The target is a bacterial multi-ubiquitin domain-containing protein, or possibly one domain of it: MKQHNDDKCKPNQNVKVLLNGDKVKIKSGTYIVSDLKASLGTPSDYELEIVKDGELIPLSDNDEITICGKEVFISHVKCGGSS

The starting design is a 72-residue minibinder: DDDDDDDDDDDILEQLRRLARSPRFLRNLRRRLRHSSGESRRQIRIIIYKMIRFLRKHGDTELVEKLEAILA

Structure prediction before any mutation:
Amino acid sequence: MKQHNDDKCKPNQNVKVLLNGDKVKIKSGTYIVSDLKASLGTPSDYELEIVKDGELIPLSDNDEITICGKEVFISHVKCGGSS
Amino acid sequence: DDDDDDDDDDDILEQLRRLARSPRFLRNLRRRLRHSSGESRRQIRIIIYKMIRFLRKHGDTELVEKLEAILA
């Protein structure tokens, strides 16, 4: 009856995202951001950001995010006190 | 040779083209480079270089020039 939900991606599919300009293959689905970092292969103490509409949006380790493919991520060391 | 990864580039390429055309994204990258230092700056420069390689591989030389301007 309610088949016309949003076009949600199917979980547990092999999808491709960008991390720092590289293609990374991961499974689709919902991740805690700390787990997403592990799946992307970036250190847990790096800041992870998703790029949307040209804005870099930081993701907290405790947040959840759903991965469907074609997402663009940037990770980098945290800059918040070094200079 | 069974090269791996070239077949699905169209979706990723379109995302990179959209970002490289975005004045907001280019401005945010330029700001990030200007306000970063040390390892963080080096990492951001590497990211931009990888975007350039990908766009150049696909013949997007105008977008490459925009990204190269940020590196200079």

The site is mostly strands, with exposed hydrophobic side chains (L18, V51, L56, V72, I74) among charged and polar ones. The binder's first helix runs past target K16, L18, K23 and K70, its second covers the stretch from E49 to L56, and its third reaches N20 to D22, Y46, H76 and V77. Nothing here has been made or tested, so structures and outcomes alike are predictions. Replacements are always in the binder, and "the parent" is the best design so far.

Trial 1 replaces L with Y at position 16. Against the target, it is predicted to perform on par with the parent. The tyrosine still rests on target L18 and adds a hydrogen bond to the backbone of target G21. That may merely replace a bond to water, and the leucine stays.

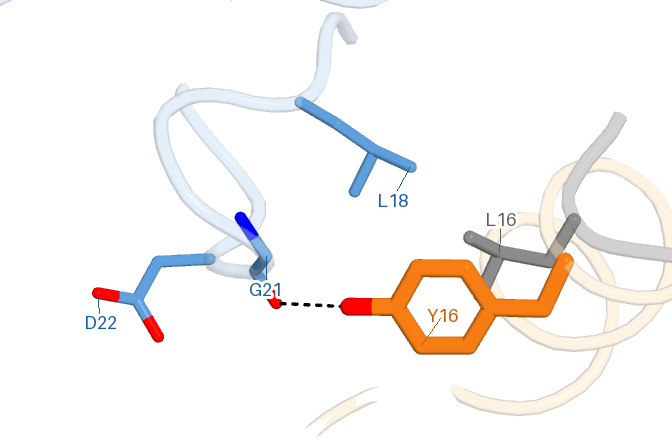
L to Y at position 16 beside target L18, G21 and D22, with the old side chain gray, the new one orange and the target's residues blue. In every panel, a dashed line is a polar contact in that particular model; the description keeps to bonds found in a majority of the models.

Trial 2 changes R to K at position 24, F to Y at 25, N to H at 28 and R to L at 32. Benchmarked against the parent, it ranks far lower for predicted binding. The original four anchor helix 2, with salt bridges to target E55 and E49, a hydrogen bond to the target's G54 backbone, and a ring against target V51 and L56. The variant has no reliable docked position, so I can't assign the damage to any one replacement.

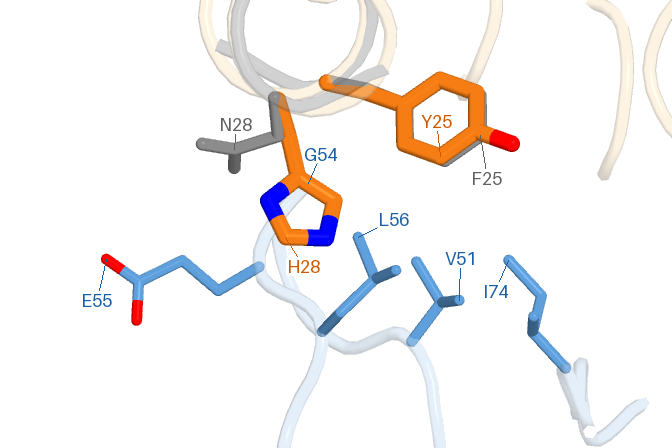
F to Y at 25 and N to H at 28, laid onto the parent's pose near target V51, G54 and L56.

Trial 3 takes D to Y at position 11 and E to D at 39. Here's the deal: it is expected to bind about the same. Binder Y11 gives up a salt bridge with target K70, but lies across target K16, V17, L18 and K70 and forms backbone hydrogen bonds there. The shorter D39 nearly loses its hold on target V77. Gains and losses may cancel, and neither replacement is kept.

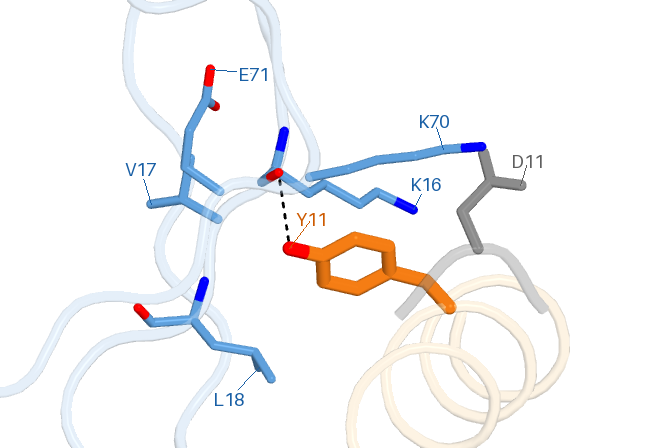
D to Y at 11, with target K16, V17, L18 and K70.

Trial 4 changes F to R at position 25 and S to Q at 37. Its modelled performance is far worse than the parent's. No dependable pose emerges. Since binder S37 has no steady contact to lose, my suspect is the arginine, which would put a charge where phenylalanine covers target V51 and L56.

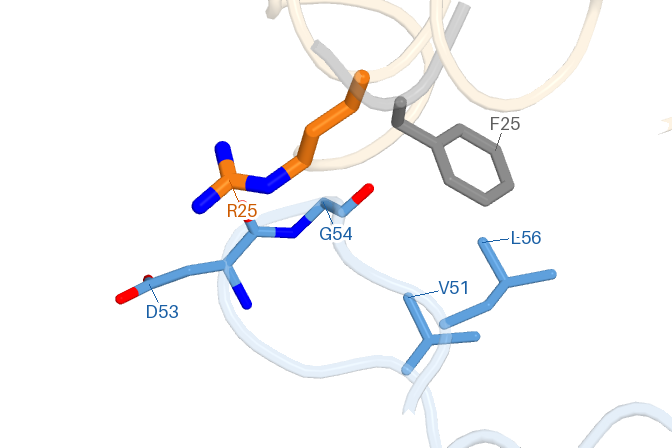
F to R at 25, laid onto the parent's pose near target V51, D53 and L56.

Trial 5 is S to M at position 40. Next to the parent, it ranks higher for predicted binding. Serine only grazes target H76 and V77, whereas methionine settles against both and reaches target C79. A long, flexible, nonpolar side chain apparently fills space that serine leaves empty. Binder L16 loses its contact with target L18, but this variant still becomes the parent.

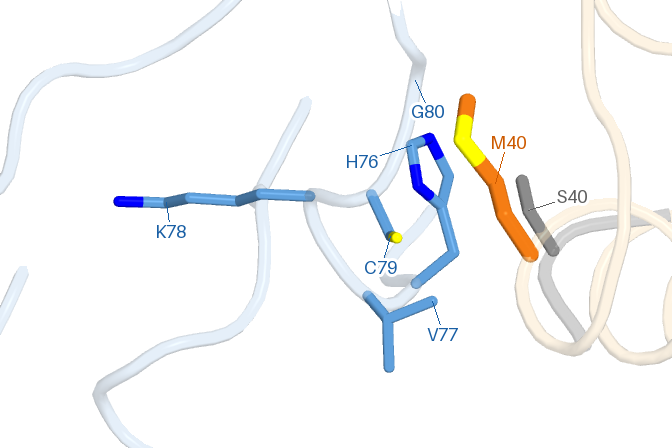
S to M at 40, with target H76, V77 and C79.

Trial 6 is S to A at position 22, and it is expected to bind about as well as the parent. This loop serine only brushes target G54 and alanine makes no lasting contact, so little is at stake. Serine stays.

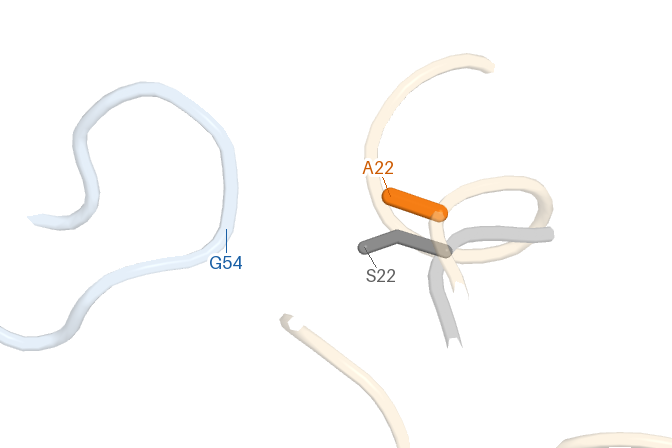
S to A at 22, with target G54.

Trial 7 changes D to F at position 5 and F to Y at 25. Against the target, it is predicted to do far worse than the parent. Binder F5 leans on target K16 in place of a salt bridge. Y25 comes away from target V51 and L56, and binder L19 from target V72. The added hydroxyl probably fits this greasy patch badly, although the lost salt bridge could contribute too.

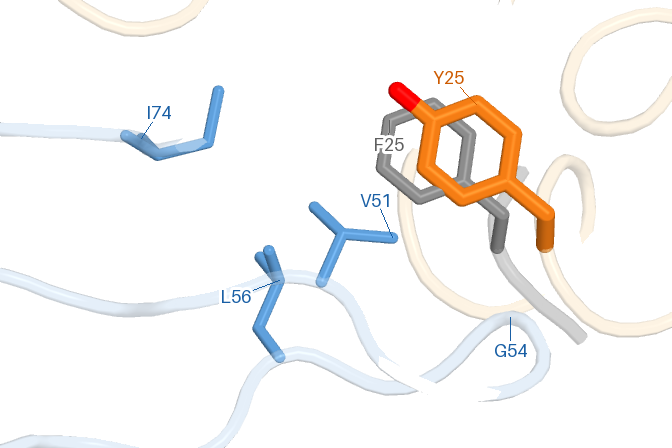
F to Y at 25, with target V51, G54 and L56.

Trial 8 is I to M at position 12, which ranks level with the parent for computed binding. Methionine keeps the contact with target L18 and extends to target K23. Its flexibility may offset the extra reach, and it isn't carried forward.

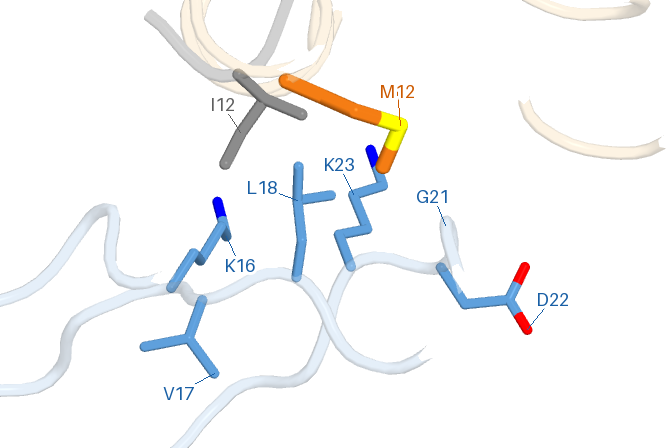
I to M at 12, with target L18 and K23.

Trial 9 changes R to K at position 32 and M to F at 51. The upshot is better predicted binding. Lysine keeps the salt bridge to target E49 and the hydrogen bond to target H76, and also lays its chain against target L56 and H76. Where methionine only skims target G21 and I74, phenylalanine sits on both and on target L18. Both plausibly tighten the fit, but I can't separate their effects. The pair goes into the new parent.

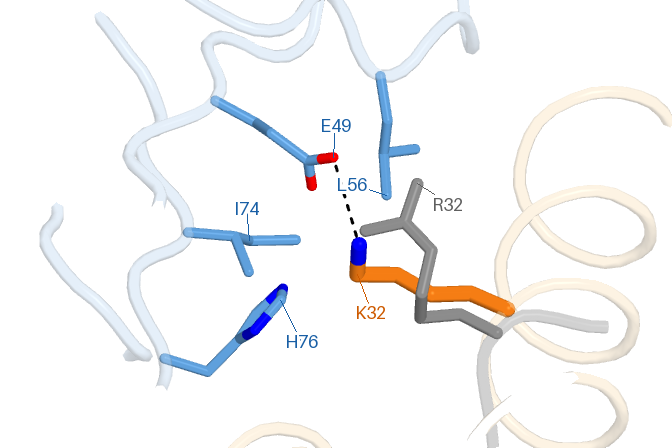
R to K at 32, with target E49, L56 and H76.

Trial 10 changes E to D at position 39, M to K at 40, I to K at 47 and K to L at 50. It is predicted to perform far worse than the parent. Binder K40 no longer reaches target C79, K47 leaves target I74, L50 can't form the salt bridge with target D22, and D39 hardly meets target V77. Helix 3 gets charges at two nonpolar contacts and loses one that had a partner, a likely poor trade.

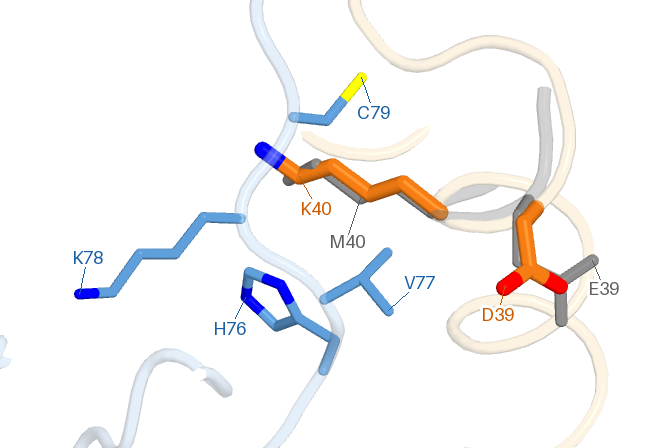
M to K at 40 and E to D at 39, with target H76, V77 and C79.

Trial 11 takes D to E at position 5 and L to I at 19. Benchmarked against the parent, its predicted binding ranks about equal. Isoleucine covers target V51 and V72 just as leucine does, and position 5 loses only a faint contact with target K16. The parent stands.

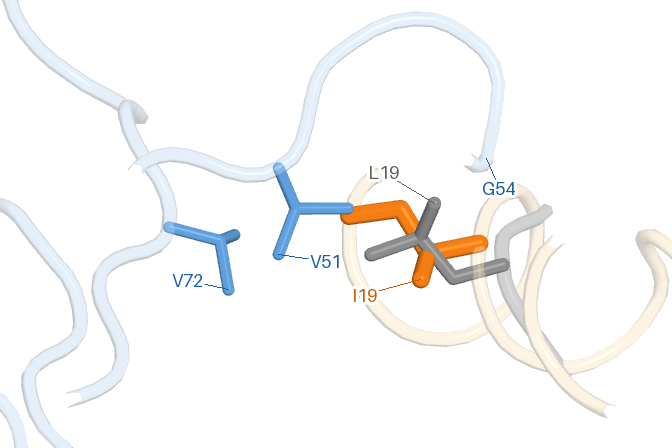
L to I at 19, with target V51 and V72.

Trial 12 changes E to Q at position 39, Q to S at 43, I to L at 47 and K to R at 50. This one is expected to bind worse. Binder L47 and R50 preserve the main contacts, including the salt bridge to target D22, while Q39 loosens from target V77. S43 still bonds to that valine's backbone but is too short to reach target Y46. The lost hydrogen bond to Y46 is one plausible cause.

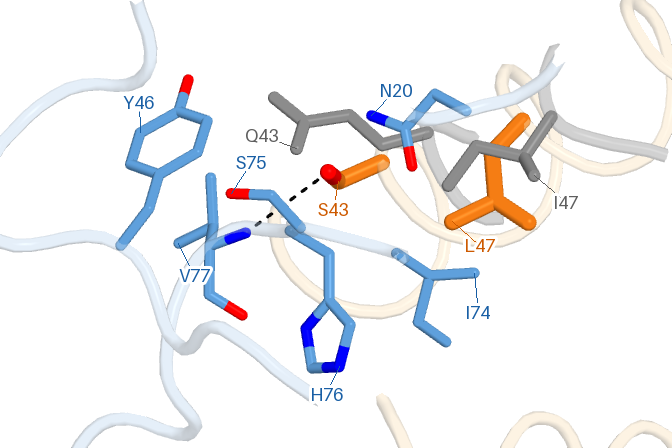
Q to S at 43 and I to L at 47, with target N20, Y46, I74 and V77.

Trial 13 changes D to F at position 11 and L to P at 29. Its modelled performance falls far below the parent's. Binder F11 touches target K70 without the salt bridge, and position 29 loses a marginal contact with target I74. Trial 3 tolerates an aromatic at 11, so I suspect the proline, which lacks the backbone NH needed inside helix 2.

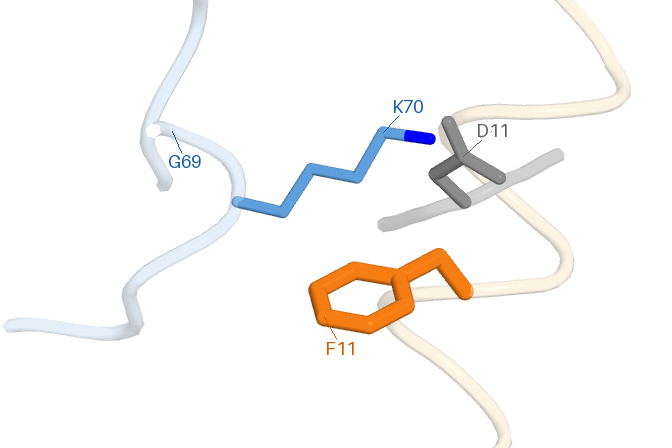
D to F at 11, with target G69 and K70.

Trial 14 is Q to R at position 43, and it ranks below the parent for predicted binding. Glutamine hydrogen bonds to target Y46 and the target's V77 backbone while nestling against target H76. Arginine manages only a glancing contact with Y46. With no other replacement involved, this is good evidence that the spot suits a shorter, neutral amide.

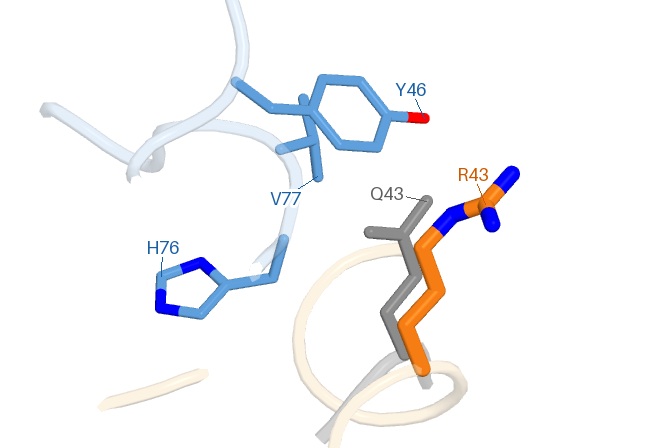
Q to R at 43, with target Y46, H76 and V77.

Trial 15 is D to E at position 5 alone. The prediction is that it binds about the same. Aspartate grazes target K16 and glutamate grazes target K16 and K23, so the length of this peripheral acid seems unimportant. The parent is unchanged.

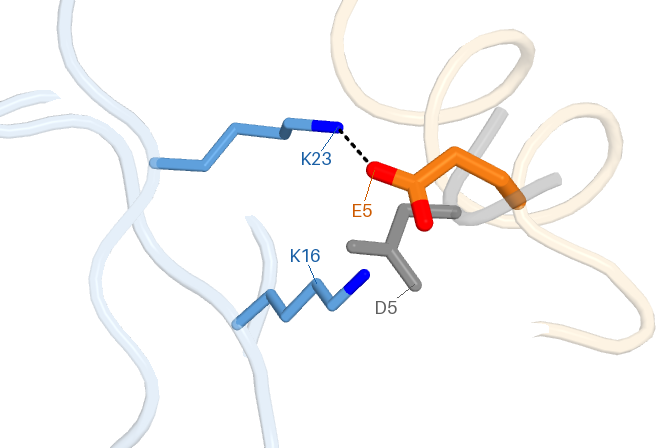
D to E at 5, with target K16 and K23.

Trial 16 changes D to N at position 5, I to V at 12, K to T at 32 and I to K at 47. Against the target, it is predicted to fare far worse than the parent. It finds no trustworthy pose, so any explanation comes from the old contacts. Valine has less reach toward target K16 through L18, threonine can't form a salt bridge with target E49, and lysine brings a charge toward target I74. All three helices may be weakened at once.

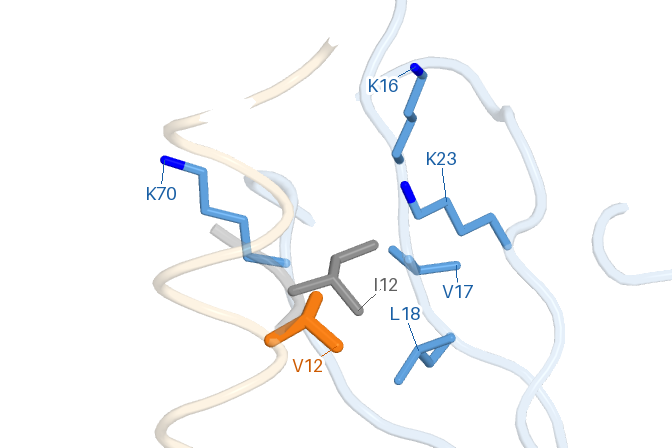
I to V at 12, with target K16, V17 and L18.

Trial 17 changes I to L at position 12, Q to E at 15, S to N at 22 and Y to Q at 49. Compared with the parent, it ranks higher for computed binding. Binder L12 holds target K16, V17 and L18 and adds target K23 and K70, while E15 firms up against target V72. N22 hydrogen bonds to the backbone of target D53, and binder R24 gains both a backbone bond and a salt bridge there. Position 49 has no steady contact either way. The credit belongs to the set, and all four are kept.

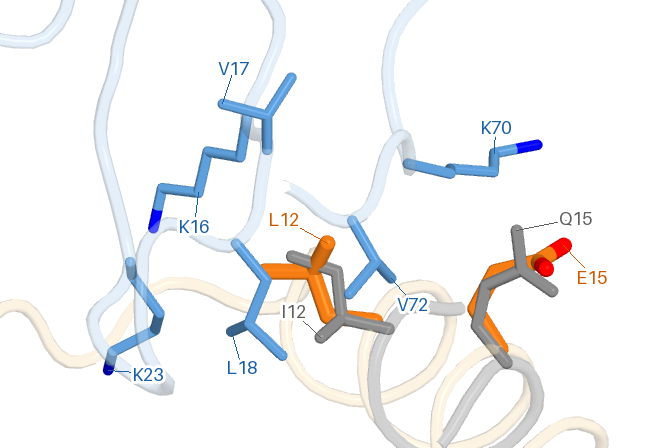
I to L at 12 and Q to E at 15, with target K16, L18, K23, K70 and V72.

Trial 18 changes D to E at position 9, E to I at 15, F to L at 25 and F to I at 51. The result is weaker predicted binding than the parent's. Binder L25 still covers target V51, G54 and L56, so the trouble may lie elsewhere. E9 loses the salt bridge to target K23, I15 shifts from target V72 to K70, and the smaller I51 lets go of target I74.

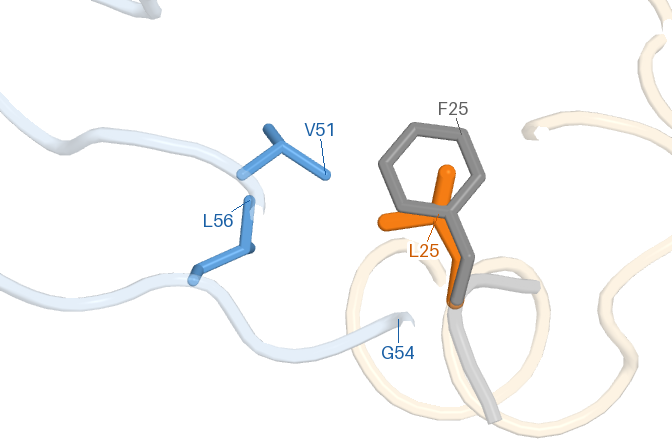
F to L at 25, with target V51, G54 and L56.

Trial 19 changes D to I at position 9, L to A at 19, Q to I at 43 and I to L at 44. It is predicted to perform worse than the parent. Binder L44 keeps its contact with target H76, but I9 forfeits the salt bridge to target K23 and A19 largely uncovers target V51 and V72. I43 fits against target Y46, H76 and V77 but can't make glutamine's hydrogen bonds. Any of these losses could matter.

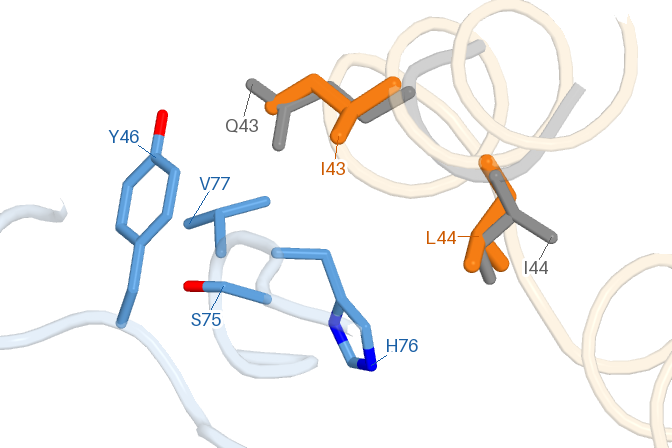
Q to I at 43 and I to L at 44, with target Y46, H76 and V77.

The best design overall is the one from trial 17, which also carries the replacements from trials 5 and 9. It ranks far above the start for predicted binding, with a confidently modelled interface: DDDDDDDDDDDLLEELRRLARNPRFLRNLRRKLRHSSGEMRRQIRIIIQKFIRFLRKHGDTELVEKLEAILA

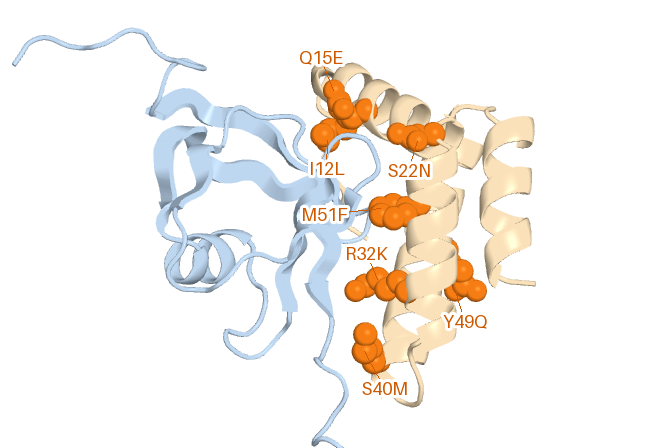
The final complex, with the target pale blue, the binder pale orange and side chains that differ from the start as orange spheres.

So what does this target want? The predictions favor substantial nonpolar side chains over its exposed strands: L or a similar residue at binder position 12 on target L18, L or I at 19 on target V51 and V72, F at 25 on target V51 and L56, and I47 and F51 on target I74. They also favor M at 40, reaching target H76 and C79.

Around those, they favor well-matched polar partners: binder Q43 for target Y46 and the V77 backbone, binder K32 for target E49 and H76, binder N22 and R24 for target D53, binder K50 for target D22, and binder D9 for target K23. The preferences for M40 and Q43 rest on single replacements, while most others are inferred from groups.

The predictions argue against R at 43 and, less directly, against Y or R at 25, lysine at 40 or 47, shrinking the nonpolar anchors, and proline in helix 2. Extra contacts alone, as with Y at 16 or M at 12, bring no clear predicted gain.